# Editing a two-helix minibinder against single-stranded DNA-binding protein

The binder covered a β-sheet face of single-stranded DNA-binding protein, where exposed aliphatic side chains lay between polar and charged residues, with loops at the margins. All structures and outcomes described here were computed, and none was tested by experiment.

Target sequence: MARSINQVILLGRLTRDPEQRTTPSGRTVVSFSIAVDRAGQDDQADFFDVTAWEKLGELVMQYLSKGRRVLVQGRLRQDSWDDKETGKRRSRIEVTATDVTFLDAPSGDSANTTASRNTNTKQAETVADIDDKPIDLSEIPF

Starting binder, 65 residues: HSEEEIRELMRQVRIQMRNLEYIIRELQEIRRENGGDPNAERAQRKVEAQYREYRRLLRRLERAQ

Here is the predicted structure of the unmutated complex.
Amino acid sequence: MARSINQVILLGRLTRDPEQRTTPSGRTVVSFSIAVDRAGQDDQADFFDVTAWEKLGELVMQYLSKGRRVLVQGRLRQDSWDDKETGKRRSRIEVTATDVTFLDAPSGDSANTTASRNTNTKQAETVADIDDKPIDLSEIPF
Amino acid sequence: HSEEEIRELMRQVRIQMRNLEYIIRELQEIRRENGGDPNAERAQRKVEAQYREYRRLLRRLERAQ
């Protein structure tokens, strides 16, 4: 039974256009970075690397560009490896997006409406019905 | 779980809830600036759902003390 919480919600702006690539296994993966302002008057921001897979990544490529506002929901992932040349342990933290909401879409809701009418939206609509209900976390023992 | 472990988890949940409150306020401001904004409204509903999940978790932790 899982005893951990790994959820992140970020509201911010893209620092550059998203980049798409294909893994050796043929999966689509899209990477982007968002600036999230710190509370305060120093105009400081934290920067988070975000990865979106498959259909979610395709939507990111379609609707996001540098400077656009976005709400990202996802999970932190830490990748770790040993540097073979130095022997030093290295790691990298990124966000794996599970949902993305486009805040600067033209004409209000038209971008989200278009995504809802996509043919893969019938599967996403079924998943969205499930996603409209909060995940039941009552089974997490504490 | 020890009482100390439960207290620490509750502290972390409260920190997350404060962050979500901040995000909700930002989304409300976006909606107000735009005279209504369906994208910001949708985003706010998603954040509020997560906030309610954390609130339920916090109440369970409070009962376990």

In the starting model, the binder's first helix lay across target Ile9, Leu11, Arg69 and Leu103. Its second helix covered target Leu71 and Thr101, with polar contacts that included Gln7, Asp99 and Asn112.

## 1. A49R+E53N

On helix 2, Ala49 had no stable partner and Glu53 only grazed target Ile135. The modelled interaction became much stronger, and this mutant became the running best. Neither new side chain engaged the target consistently, so direct contacts did not explain the gain.

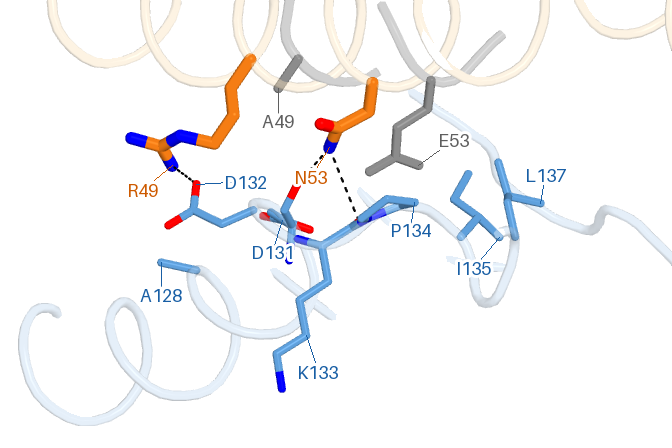
A49R+E53N near target Asp131, Asp132 and Ile135, with old side chains gray, new ones orange and target residues blue. Here and below, any dashes link polar atoms that lie close in one sampled model; the text counts only contacts that most of the models share.

## 2. L20Y+R60I

Leu20 in helix 1 rested against target Ile9, while Arg60 in helix 2 lacked a partner. Predicted affinity fell sharply. Tyr20 still met Ile9 and hydrogen-bonded to target Gln7, but the binder moved, and its Ile23 and Leu27 left target Leu11. The ring may have been too bulky, although neither edit was tested alone.

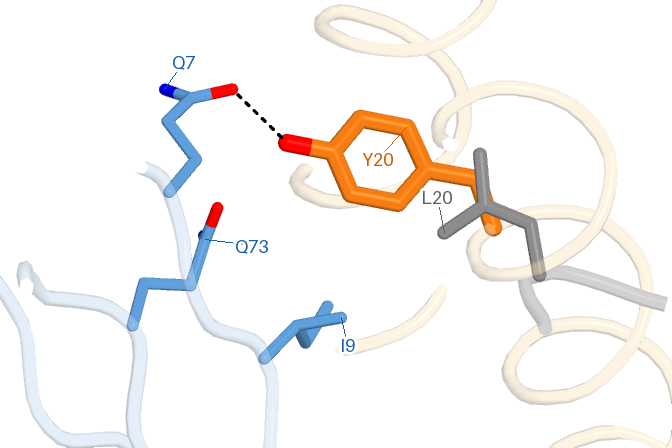
L20Y beside target Gln7, Ile9 and Gln73.

## 3. I30L

Ile30, late in helix 1, lay against target Arg69. Its isomer gave a much weaker modelled interaction. Leu30 retained that contact, but binder Leu27 lost target Leu103, suggesting that the different branching disturbed neighbouring packing.

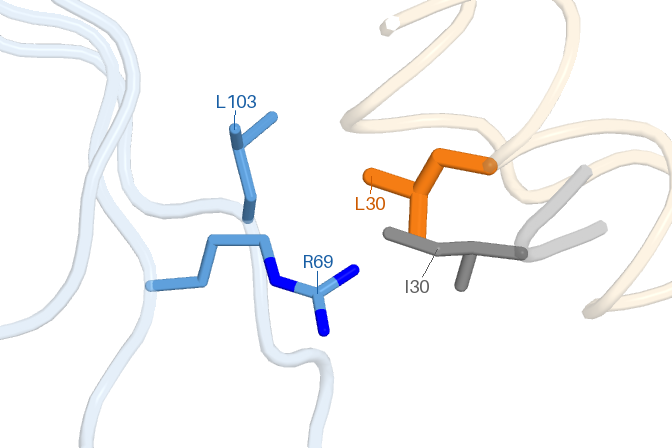
I30L with target Arg69 and Leu103.

## 4. L20N+I23L

Both helix 1 residues covered target Ile9, and Ile23 also reached target Leu11. Predicted affinity was lower than for the running best. Asn20 only skimmed Ile9, Leu23 kept Ile9 but not Leu11, and binder Tyr54 lost its packing against target Gln7. Poorer coverage of the hydrophobic strand was a plausible cause.

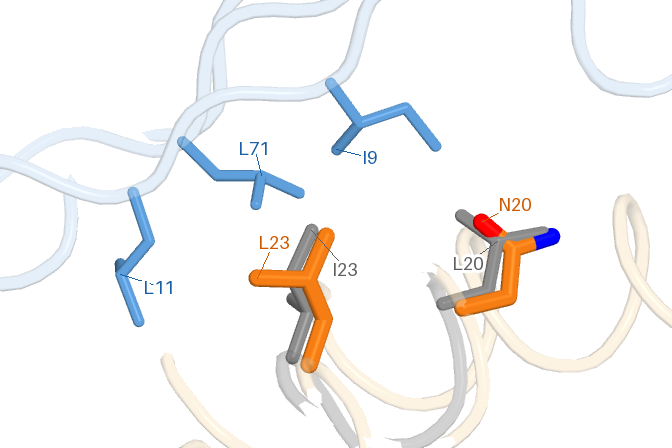
L20N+I23L with target Ile9, Leu11 and Leu71.

## 5. H1D+N39L

The N-terminal His1 had no lasting contact. Asn39, early in helix 2, touched target Leu103 and hydrogen-bonded to target Asn112 and the Ala105 backbone. The modelled interaction weakened greatly, and the binder could not be placed reliably. Leucine's side chain cannot form those bonds, a likely explanation, though H1D may have contributed.

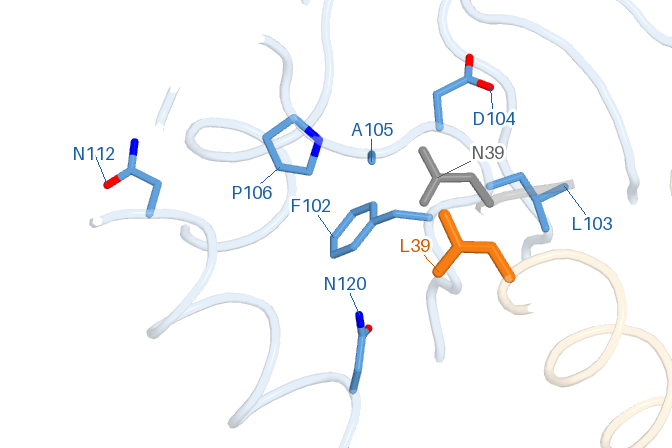
N39L among target Leu103, Ala105 and Asn112.

## 6. N39V+Y54V

This mutant replaced Asn39, bonded to the target loop at Ala105 and Asn112, and Tyr54, which lay against and hydrogen-bonded to target Gln7. Predicted affinity was far lower, and no dependable binding mode emerged. Removing polar groups from two distant parts of helix 2 probably left it poorly anchored.

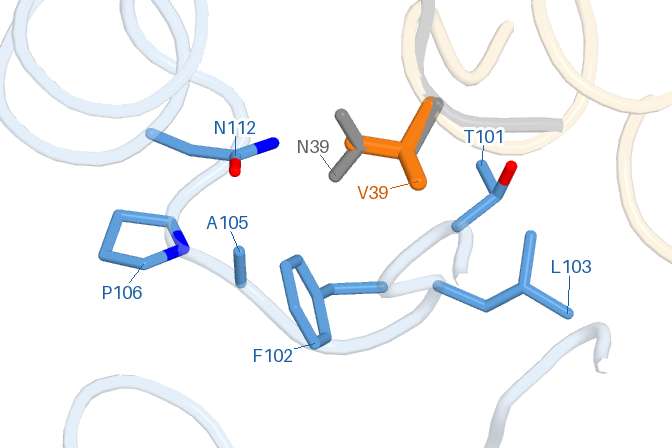
N39V, laid onto the earlier design's pose, near target Leu103, Ala105 and Asn112.

## 7. Q50A

Gln50, midway along helix 2, hydrogen-bonded to target Gln7 and touched Ile9. Truncation left predicted affinity essentially unchanged, and the edit was not kept. Ala50 hardly reached Ile9, while binder Lys46 gained a hydrogen bond to target Ser116 and binder Leu57 met target Ile5. The glutamine's contacts were apparently dispensable or compensated.

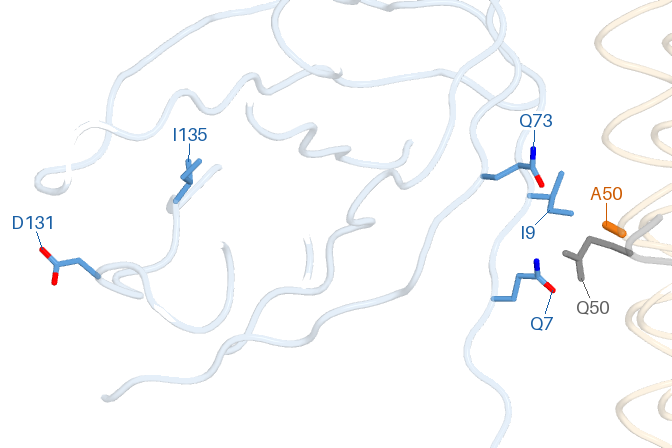
Q50A facing target Gln7, Ile9 and Gln73.

## 8. L61R

Leu61, near the end of helix 2, had no persistent target contact in the running best. With arginine there, the modelled interaction was much weaker. Arg61 also lacked a partner, and contacts appeared elsewhere with Asp131, Asp132 and Phe142 in the target's tail. These changes did not account for the loss.

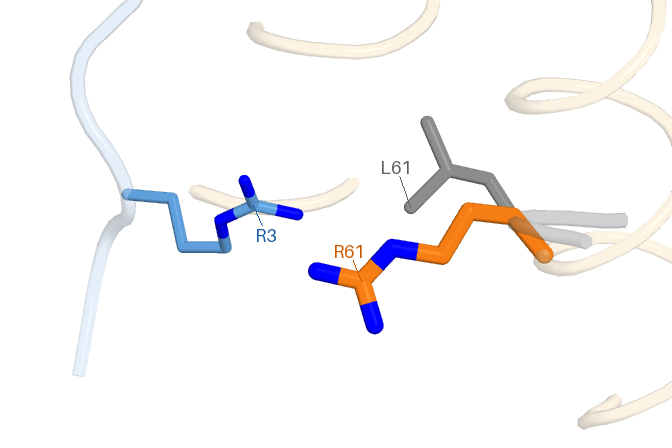
L61R near target Arg3, with the old binder laid onto the new pose.

## 9. Y54T

Tyr54, a partner of target Gln7, was here replaced alone. Predicted affinity dropped steeply, and the binder's placement became uncertain. Threonine retains a hydroxyl but presumably lacked the reach and ring surface to engage Gln7.

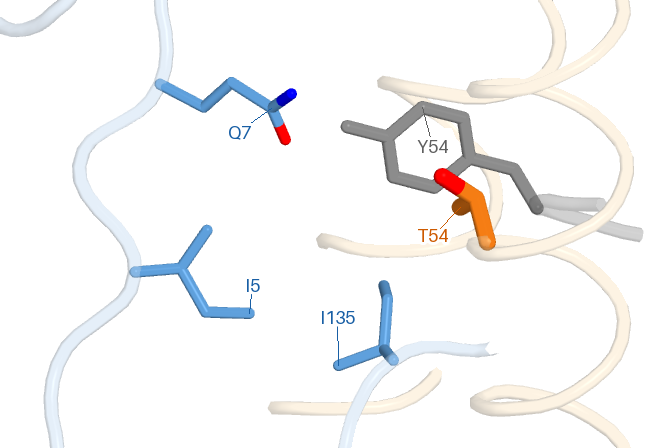
Y54T with target Ile5, Gln7 and Ile135.

## 10. N39I

This single edit replaced Asn39, which contacted target Leu103, Ala105 and Asn112. The result was a far weaker modelled interaction. Ile39 kept only Leu103, and binder Ala43 left target Leu71 and Thr101, although binder Asn19 gained a hydrogen bond to the target's Ile9 backbone. The amide at position 39 probably helped seat helix 2.

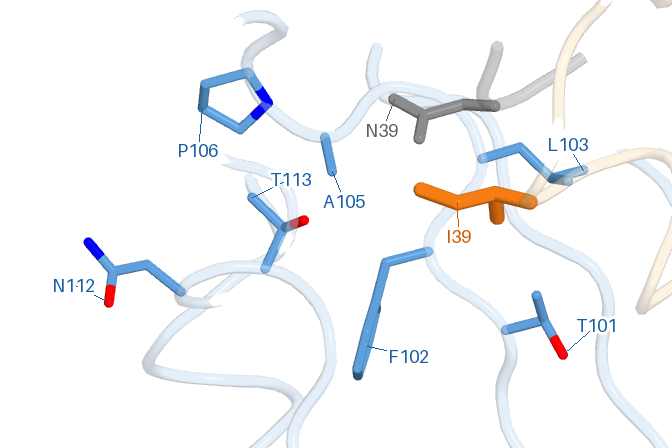
N39I near target Thr101, Leu103, Ala105 and Asn112.

## 11. L20I

Leu20, against target Ile9, was exchanged for its β-branched isomer. Predicted affinity was higher, making this mutant the running best. Ile20 retained Ile9 as the binder resettled, and binder Gln16 gained a hydrogen bond to the target's Gln7 backbone. The new shape may have aligned helix 1 better with the strand.

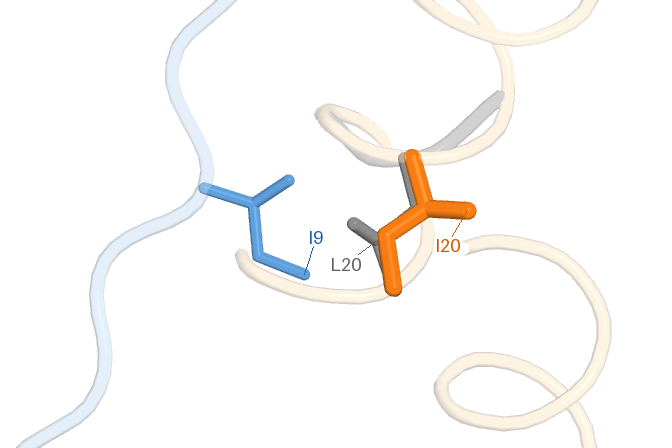
L20I against target Ile9, with the old binder laid onto the new pose.

## 12. I23Y

Ile23 spanned target Ile9 and Leu11. Tyrosine weakened the modelled interaction considerably. It kept both partners and added target Leu10, but the binder moved, separating its Glu26 from Leu11 and its Asn39 from the target's Phe102 backbone. Accommodating the ring seemingly cost more than the extra contact returned.

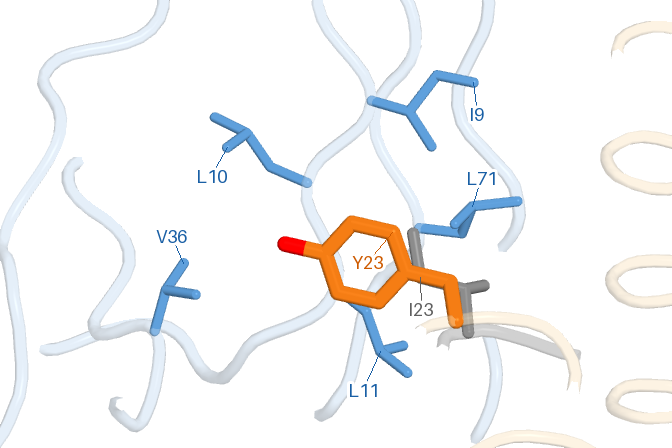
I23Y over target Ile9, Leu10 and Leu11.

## 13. R42L+R63A

Neither helix 2 arginine contacted the target consistently in the running best. The modelled interaction grew stronger, and both edits were carried forward. Leu42 settled against target Asn112, the binder repositioned, and its Ile30 left target Arg69. The new packing may have helped, but the two edits' contributions were not separated.

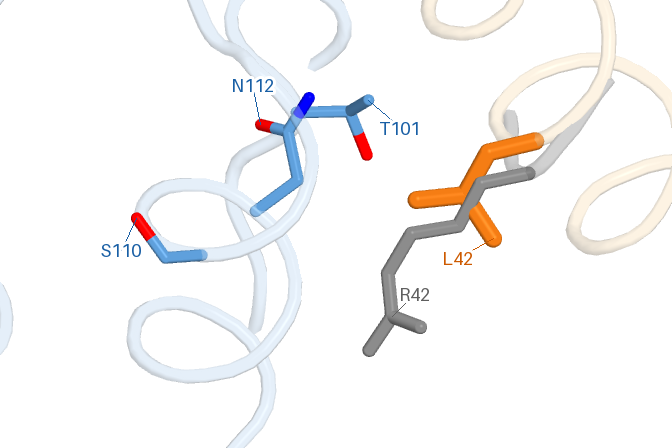
R42L beside target Thr101, Ser110 and Asn112.

## 14. Q16M

Gln16 in helix 1 hydrogen-bonded to the backbone of target Gln7. Methionine lowered predicted affinity. It only brushed Gln7, while binder Ile24 and Ile30 gained contacts with target Ile135 and Arg69, respectively. Losing the side-chain hydrogen-bond donor was the likely cost.

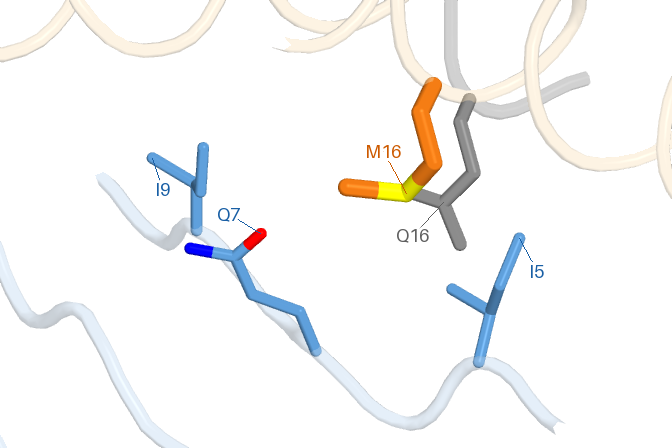
Q16M alongside target Ile5, Gln7 and Ile9.

## 15. L9H+Y54L

Binder Leu9 in helix 1 and Tyr54 in helix 2 both touched target Ile5, and the tyrosine also bonded to target Gln7. Predicted affinity was much lower. His9 kept Ile5, but Leu54 scarcely reached Gln7, and the displaced binder lost hydrogen bonds to the target backbone at Ile9 and Ala105. Given Y54T, removing the tyrosine could have sufficed, although L9H was never isolated.

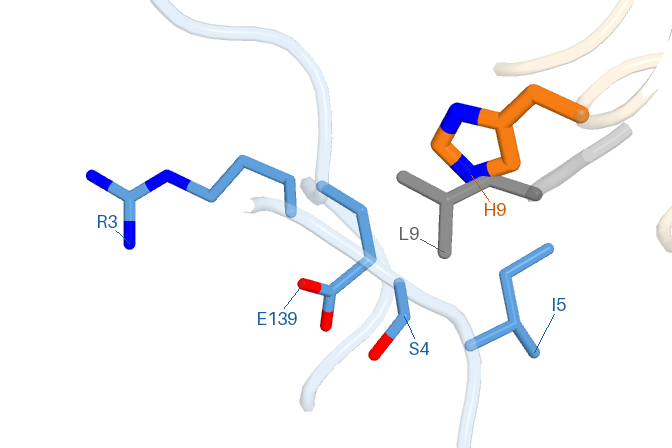
L9H near target Arg3, Ser4 and Ile5.

## 16. L42Y+K46R

On helix 2, Leu42 touched target Asn112, while Lys46 formed a salt bridge with target Asp99 and hydrogen bonds with Thr101 and Ser116. The modelled interaction became far weaker. Arg46 kept only the salt bridge, and Tyr42 grazed target Thr101, Thr114 and Thr119. The binder moved, its Asn39 and Ala43 losing target Ala105 and Leu71, respectively. Either larger side chain may have crowded the site.

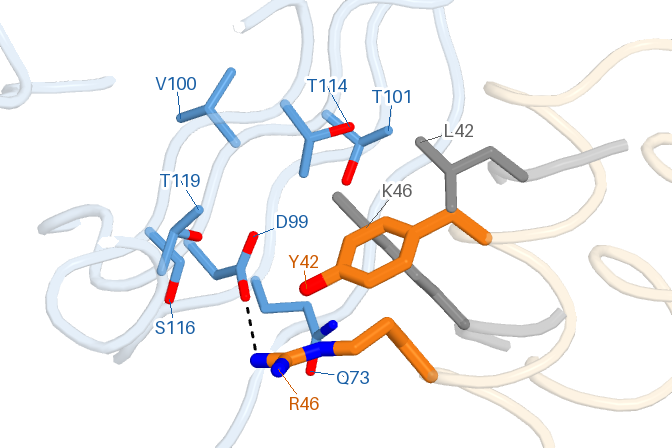
L42Y+K46R with target Asp99, Thr101, Thr114 and Ser116.

## 17. N34R

Asn34, at the end of helix 1, had no regular partner. Predicted affinity stayed about level, and the running best was retained. Arg34 formed a salt bridge with target Asp104 and a hydrogen bond to the Leu103 backbone, but repulsion from nearby target Arg69 may have offset both.

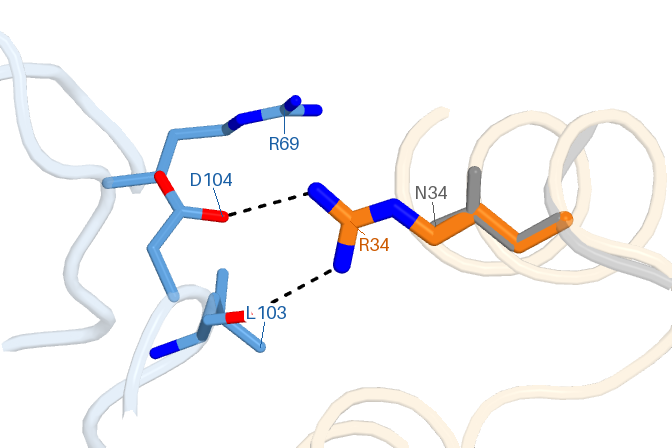
N34R near target Arg69, Leu103 and Asp104, with the old binder laid onto the new pose.

## 18. H1S+Y22S

His1 lightly touched target Arg3, and Tyr22 in helix 1 rested on target Ala39. The modelled interaction was about as strong as before, and neither edit was kept. The binder moved and neither serine found a stable partner, suggesting that the original contacts contributed little.

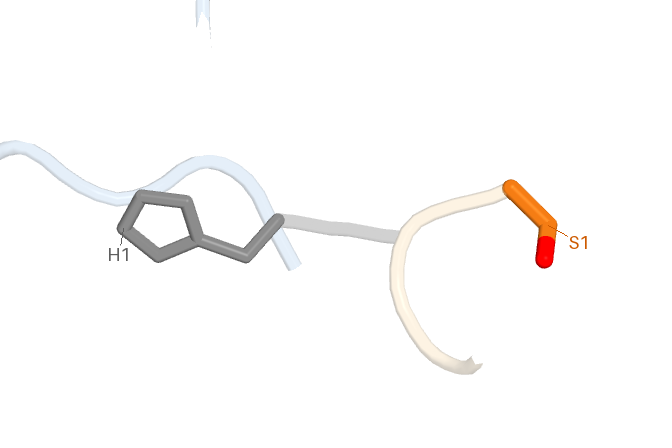
H1S, with the old binder laid onto the new pose and no target residue close enough to draw.

## 19. H1S+Y22H

His1 and Tyr22, beside target Arg3 and Ala39, were replaced again. No appreciable change in predicted affinity followed, and the running best stood. Ser1 had no partner and His22 skimmed Ala39. The repositioned binder regained target Arg69 through Ile30, while its Arg52 left target Asp131. Both edited positions again appeared peripheral.

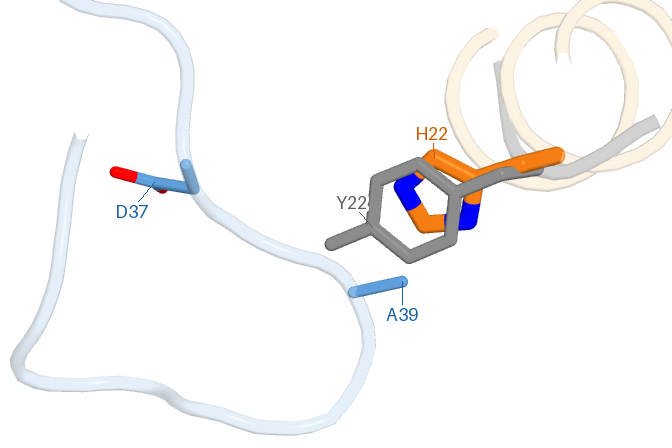
Y22H beside target Asp37 and Ala39.

## The final design and the target's preferences

The overall best was mutant 13, carrying L20I+R42L+A49R+E53N+R63A. Its interface was modelled with confidence, and its predicted affinity was far higher than that of the starting binder.

Final sequence: HSEEEIRELMRQVRIQMRNIEYIIRELQEIRRENGGDPNAELAQRKVERQYRNYRRLLRRLEAAQ

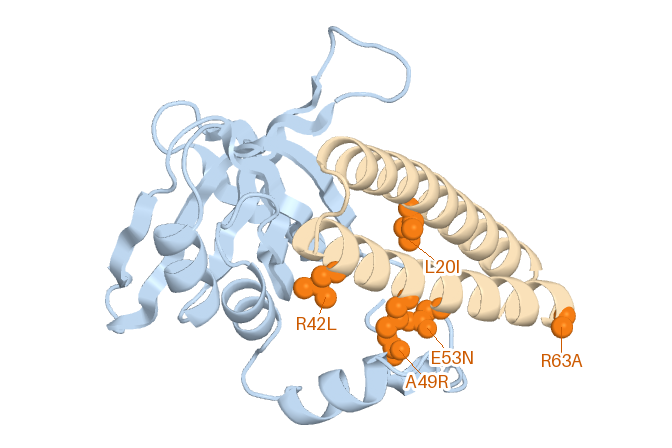
The final complex, with the target pale blue, the binder pale orange and side chains that differ from the start as orange spheres.

The predictions favored an aliphatic centre, with binder Ile20, Ile23, Leu27, Ala43 and Val47 covering target Ile9, Leu11, Leu71 and Leu103. Shape mattered, since isoleucine was preferred to leucine at binder positions 20 and 30. Around this centre, single edits supported three hydrogen-bonding binder residues: Gln16 for the target's Gln7 backbone, Tyr54 for Gln7, and Asn39 for the loop at Ala105 and Asn112. Binder Lys46 paired with target Asp99, and binder Leu42 met Asn112, but neither was edited alone. Binder Gln50 and Tyr22 tolerated the replacements tried, while the large benefit of A49R+E53N remained unexplained.

The predictions disfavored aliphatic replacements for binder Asn39, smaller residues in place of Tyr54, methionine at position 16 and, for unclear reasons, arginine at 61. They also disfavored tyrosine at 23 and the paired edits that added bulk at 20, 42 and 46. Overall, they favored compact hydrophobic side chains on the sheet, held in place by hydrogen bonds at either end.